Minibinder design against an exosortase A-associated acyl-CoA ligase

The target is an exosortase A-associated acyl-CoA ligase (AMP-forming) from Betaproteobacteria, possibly a single domain of it: MLLGRNADLISIAGKRSSLAYLDHQITAIPGVVDGAFFEPDAASPHGITRLCAFAVAPQLTGRQVLARLRQRVDPAFLPRPLFLVDALPRNSTGKLPRADLQALYESCRTTFRDASR

The starting design is a 75-residue minibinder: MIRVTLEDFVDLAYMEGYDYYDSVDEAELDAEILIDPDTGKAYVREKGGKARELSPEEIRETVRIYIERARRRRQ

The site spans the target's L82–L84 strand, the helix carrying R109, T111 and F112, and nearby residues including R50, R63 and R80. The binder lays its first strand against the target's strand and its first helix across F83 and F112. All structures and binding outcomes here are computed, not measured.

Each trial modifies the working design, the best one so far. Mutated positions always belong to the binder, and the residues they contact to the target.

1. L12→K changes a leucine in the first helix that rests on the target's F83 and F112. In simulations of the complex, the variant binds far less favorably than the working design and is dropped. No reliable binding pose emerges, probably because a charged side chain is costly to bury between aromatic rings.

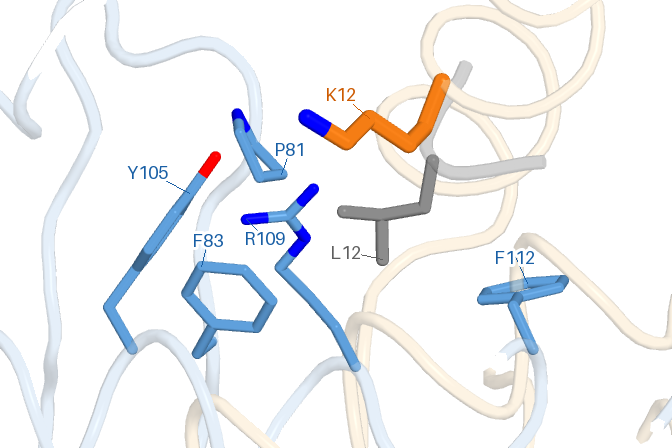
L12→K overlaid on the earlier pose near target F83, R109 and F112, with the old side chain gray, the new one orange and target residues blue. Each close-up shows one of several predicted models, with close polar atoms joined by dashes; a bond that most other predictions lack is treated as absent in the text.

2. A13→S adds a hydroxyl to the next residue, which lies against target F112. The mutation is predicted to be about neutral for affinity and is not kept. The serine only grazes S116, and the pose shifts: binder I2 and V4 reach F112, while binder E16 leaves it and I2 leaves V85. These gains and losses may roughly cancel.

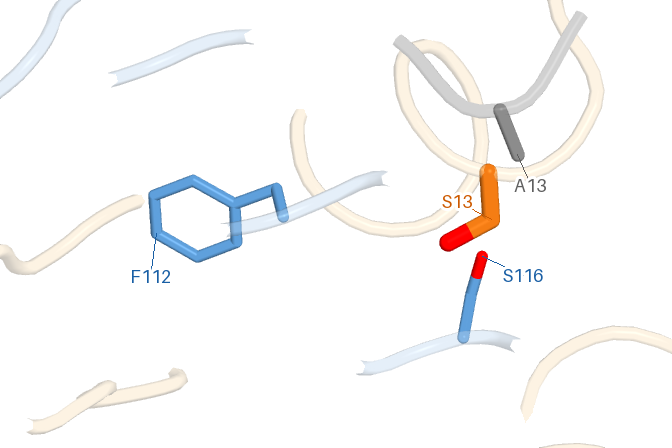
A13→S with target F112 and S116.

3. L12→D puts a short acid in place of the leucine contacting F83 and F112. It greatly weakens predicted binding and is discarded. The complex has no dependable pose. With both charges faring badly, the likely problem is the loss of a nonpolar side chain at this aromatic patch.

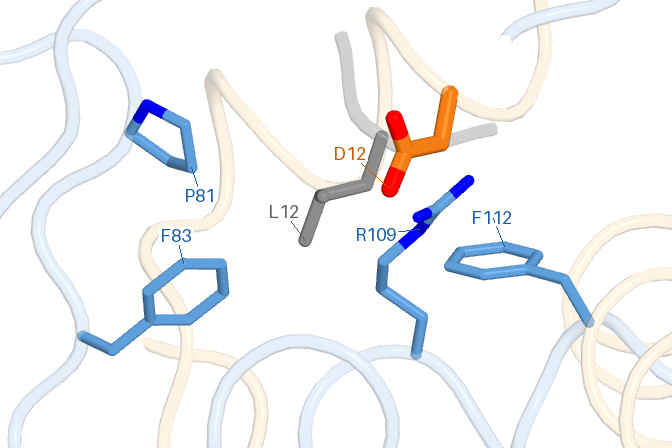
L12→D overlaid on the earlier pose, with target P81, F83 and F112.

4. P37→V alters a loop proline that touches target S107 and makes a backbone hydrogen bond to T110. The variant is expected to bind on par with the working design, which stays unchanged. Valine keeps the S107 contact but loses the hydrogen bond, while the backbone of binder E26 gains one to R63. This edge of the interface seems to have some give.

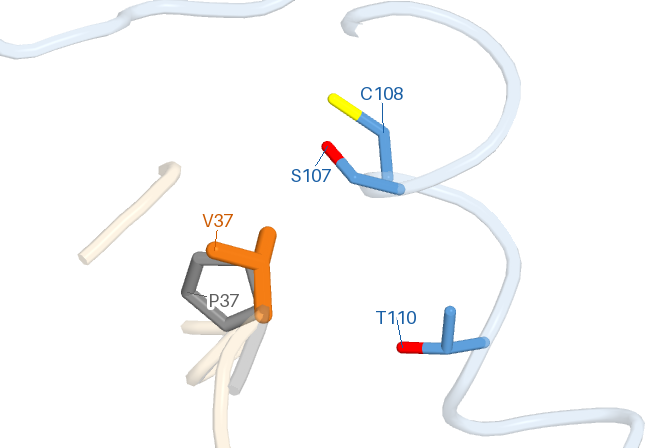
P37→V with target S107, C108 and T110.

5. L12→S and A13→S together replace the leucine on F83 and F112 and the alanine on F112. Carrying both, the binder forms a weaker modelled interaction, and the pair is set aside. Its placement is uncertain. Since A13→S alone is about neutral, position 12 is the likelier cause: serine avoids a charge but is too small and polar to cover the rings.

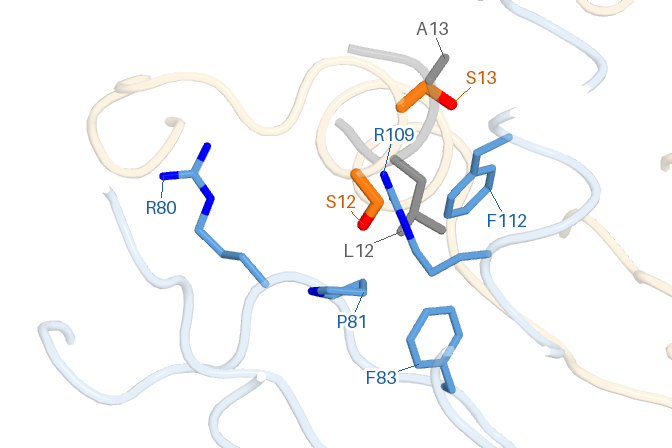
L12→S and A13→S with target P81, F83 and F112.

6. Y18→L changes a loop tyrosine lying on target F112, and A42→L enlarges a third-strand alanine that just brushes T111. In silico, affinity declines sharply, so neither is kept. No convincing pose is found. Losing an aromatic contact or crowding the alanine's space could each be responsible, and the trial cannot separate them.

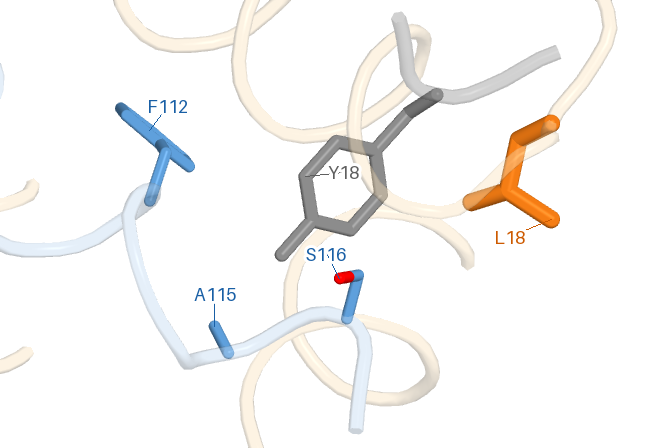
Y18→L overlaid on the earlier pose, with target F112, A115 and S116.

7. I2→L reshapes a first-strand residue nestled against target F83, V85 and C108, and D36→Q replaces an aspartate in slight contact with T110. The simulated variant binds much less favorably and is dropped. It has no well-defined pose. Isoleucine's branching may suit the strand and its pocket better than leucine's, but D36→Q could equally be the cause.

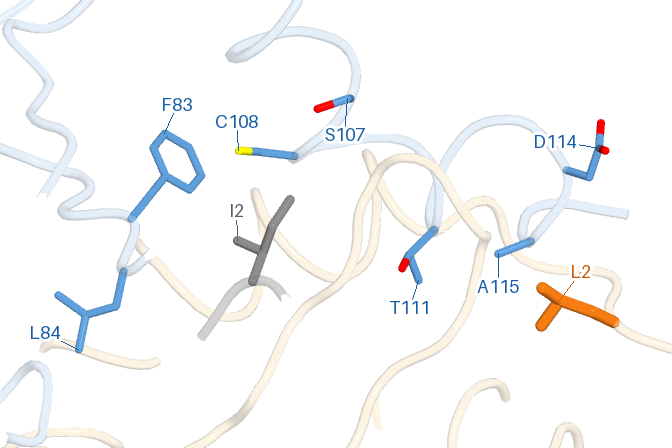
I2→L overlaid on the earlier pose, with target F83, C108 and T111.

8. D8→P replaces a first-helix aspartate that touches target P81 and hydrogen-bonds to the backbone of L82, while E26→L changes a loop residue with no lasting target contact. The pair is predicted to reduce affinity severely and is not carried forward. The binder cannot be placed with confidence. Proline cannot reproduce the aspartate's hydrogen bond and may distort the helix, though its effect is not isolated here.

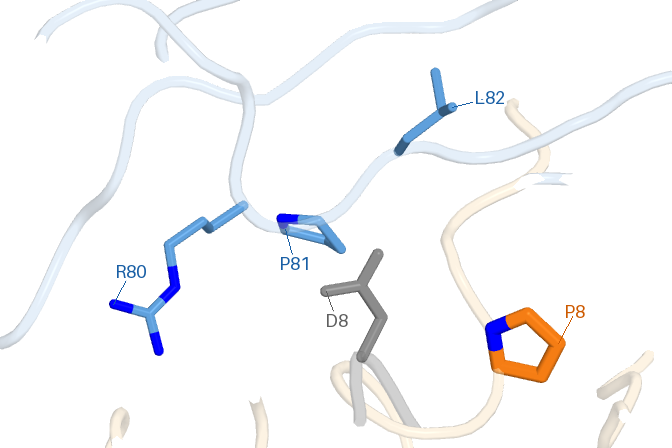
D8→P overlaid on the earlier pose, with target R80, P81 and L82.

9. D8→I, on its own, makes the residue contacting P81 and L82 nonpolar. It weakens computed binding by a wide margin and is discarded. Again there is no trustworthy pose. Isoleucine and proline both lack a side-chain hydrogen-bond acceptor, which suggests that the L82 backbone needs a polar partner here.

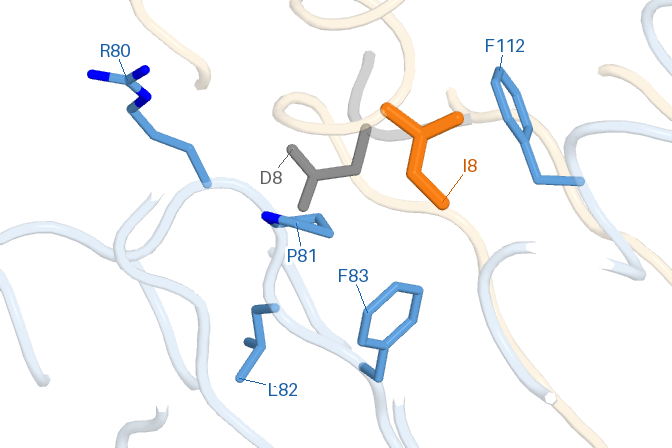
D8→I with target R80, P81 and L82.

10. R3→E reverses the charge of a first-strand arginine that hydrogen-bonds to the backbones of target A57 and L60, lies against L84 and pairs with it backbone to backbone. The variant is expected to bind far more weakly and is dropped. No reliable pose remains. Glutamate could still pair through its backbone, but it cannot donate hydrogen bonds to carbonyl oxygens as arginine does, which probably explains the loss.

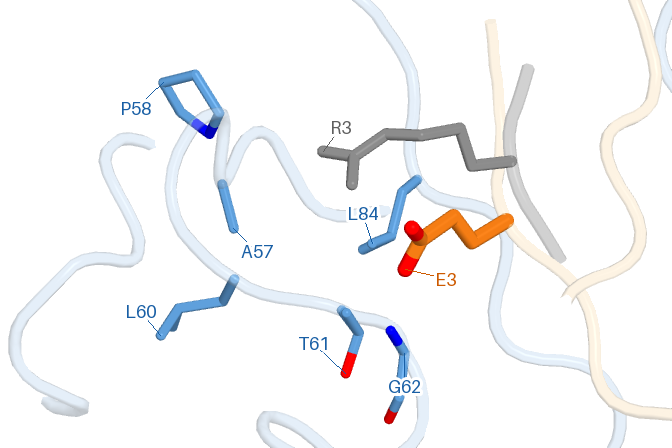
R3→E overlaid on the earlier pose, with target A57, L60 and L84.

11. E26→Y places an aromatic ring at a loop position with no persistent target contact. With it, the binder forms a stronger predicted interaction, and this variant becomes the working design. The tyrosine only skims R63, and binder F9 loses its contact with T111. These small changes do not account for the gain.

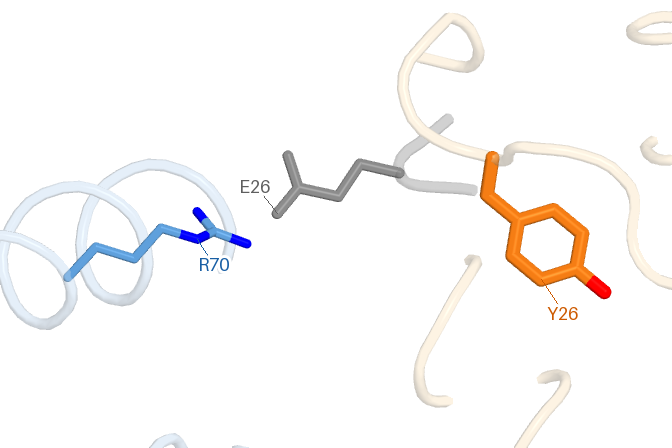
E26→Y with target R70.

12. L34→I in the second strand and L54→A in a loop change residues that have no regular contact with the target. In silico, affinity improves, and both join Y26 in the working design. Neither new residue engages the target. Elsewhere, binder I2 reaches T111 and F112 but leaves V85, V4 reaches F112, and A13 and E16 lose F112. The mutations may act through the binder's own fold, but neither can be credited alone, and similar repacking in trial 2 brings no benefit.

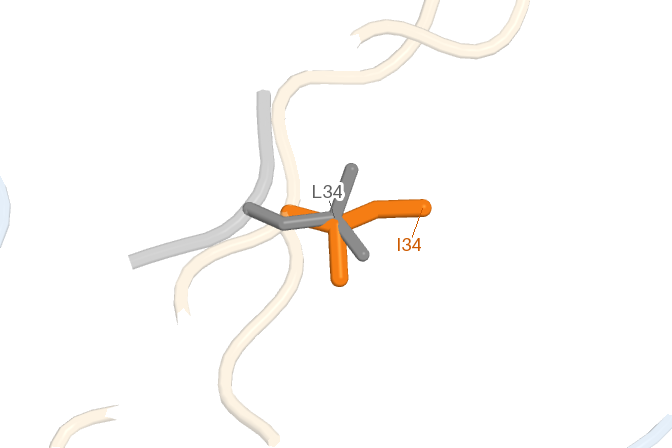
L34→I, with no target residue close enough to be drawn.

13. T5→I replaces a first-strand threonine sitting against target G62. In simulations, the variant binds far less favorably than the working design and is not kept. Its pose is unreliable. Isoleucine may be too bulky so close to the target's backbone, or the threonine hydroxyl may help start the binder's adjoining helix.

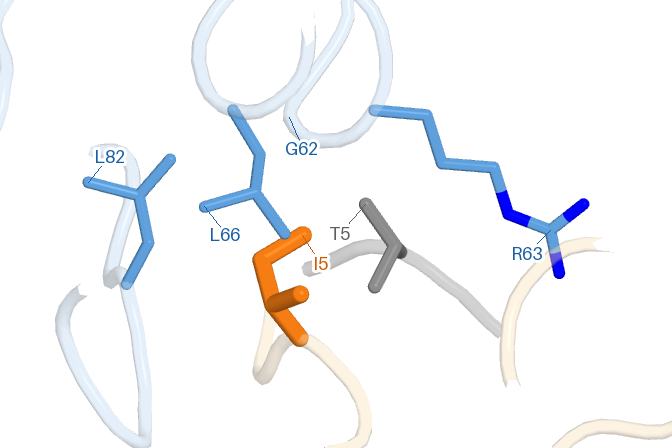
T5→I with target G62, R63 and L66.

14. D30→Q lengthens and neutralizes a loop aspartate that lies against target R63. The mutation is predicted to be strongly affinity-reducing and is dropped. No clear pose is obtained. A negative charge beside the arginine may matter, or aspartate may support the loop's shape.

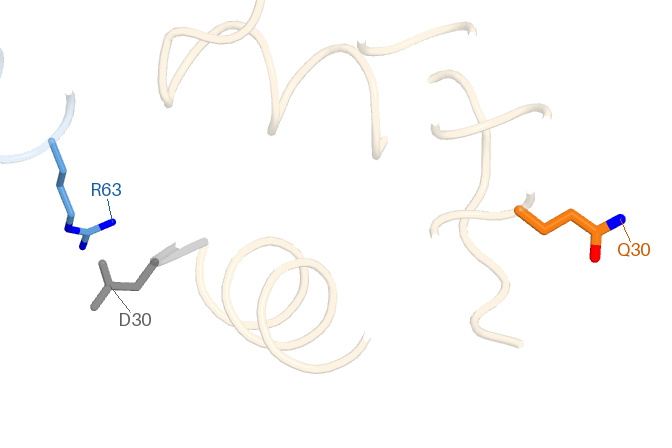
D30→Q overlaid on the earlier pose, with target R63.

15. V4→W and D30→W put tryptophans in place of the valine on F83 and F112 and the aspartate on R63. Together they greatly weaken modelled binding, and both are discarded. The binder has no credible placement. Tryptophan may overfill the valine's space, but replacing D30 is already very costly in trial 14, so the effect of V4→W is unknown.

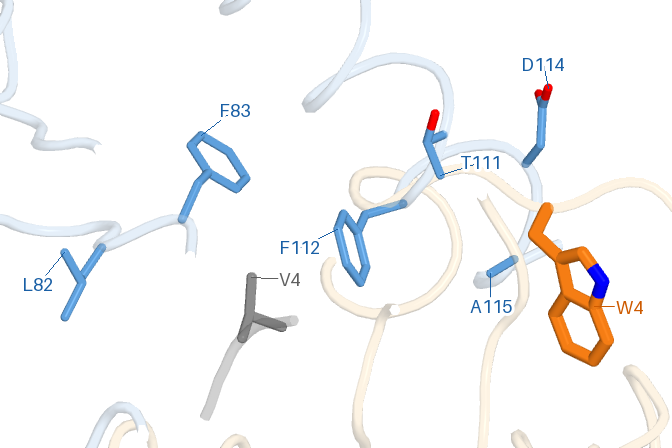
V4→W overlaid on the earlier pose, with target F83, T111 and F112.

16. Y26→D exchanges the loop tyrosine that skims R63 for a short acid. The variant is expected to bind more strongly and becomes the working design. The aspartate makes no sustained target contact, so contacts do not explain the result. Nor does charge alone, since tyrosine improves on the original glutamate. An effect on the loop's conformation is possible.

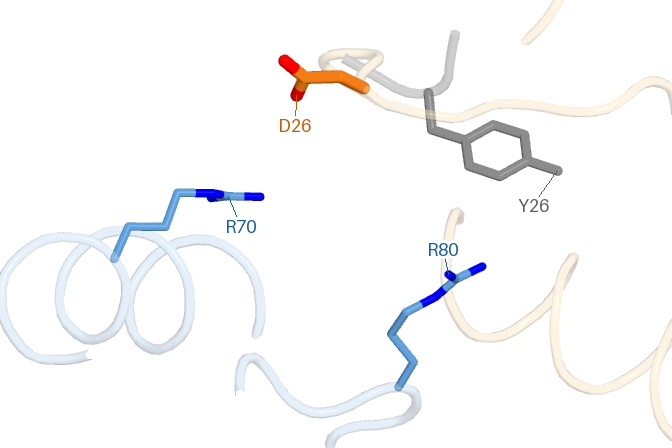
Y26→D with target R70 and R80.

The best design overall carries E26→D, L34→I and L54→A relative to the start. It is predicted to bind far better, with a confidently modelled interface: MIRVTLEDFVDLAYMEGYDYYDSVDDAELDAEIIIDPDTGKAYVREKGGKAREASPEEIRETVRIYIERARRRRQ

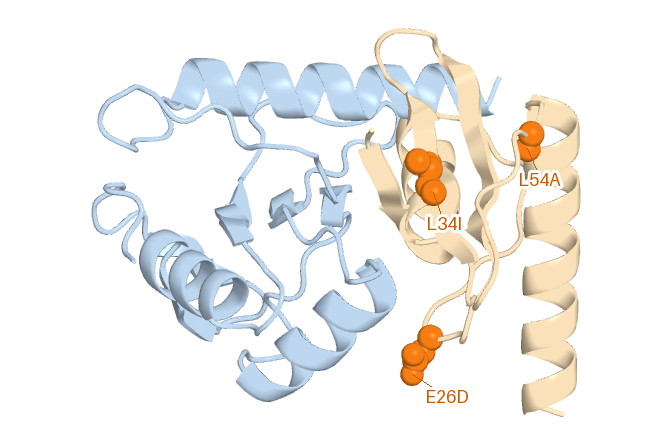
The final complex, with the target pale blue, the binder pale orange and side chains that differ from the start as orange spheres.

The predictions favor a binder that covers the target's F83 and F112 with nonpolar side chains. The evidence is clearest at binder position 12, where leucine is preferred to charged residues and probably to serine. Binder I2, V4, F9, I33 and I35 complete this patch in the final model, though none is tested alone.

Around it, the predictions favor arginine at position 3 for the A57 and L60 backbones, aspartate at 8 for the L82 backbone, threonine over isoleucine at 5 beside G62, and aspartate at 30, although that residue's R63 contact is absent from the final model. Salt bridges from binder D11 to R50 and R80, and from binder E16 to R109, persist but are untested.

The changes to avoid are charge at position 12, an acid at 3, loss of the acceptor at 8, and glutamine or tryptophan at 30. Positions 13 and 37 tolerate the modest substitutions tried. Every predicted gain comes from positions with little or no target contact, so the results favor preserving the central contacts and varying the scaffold around them.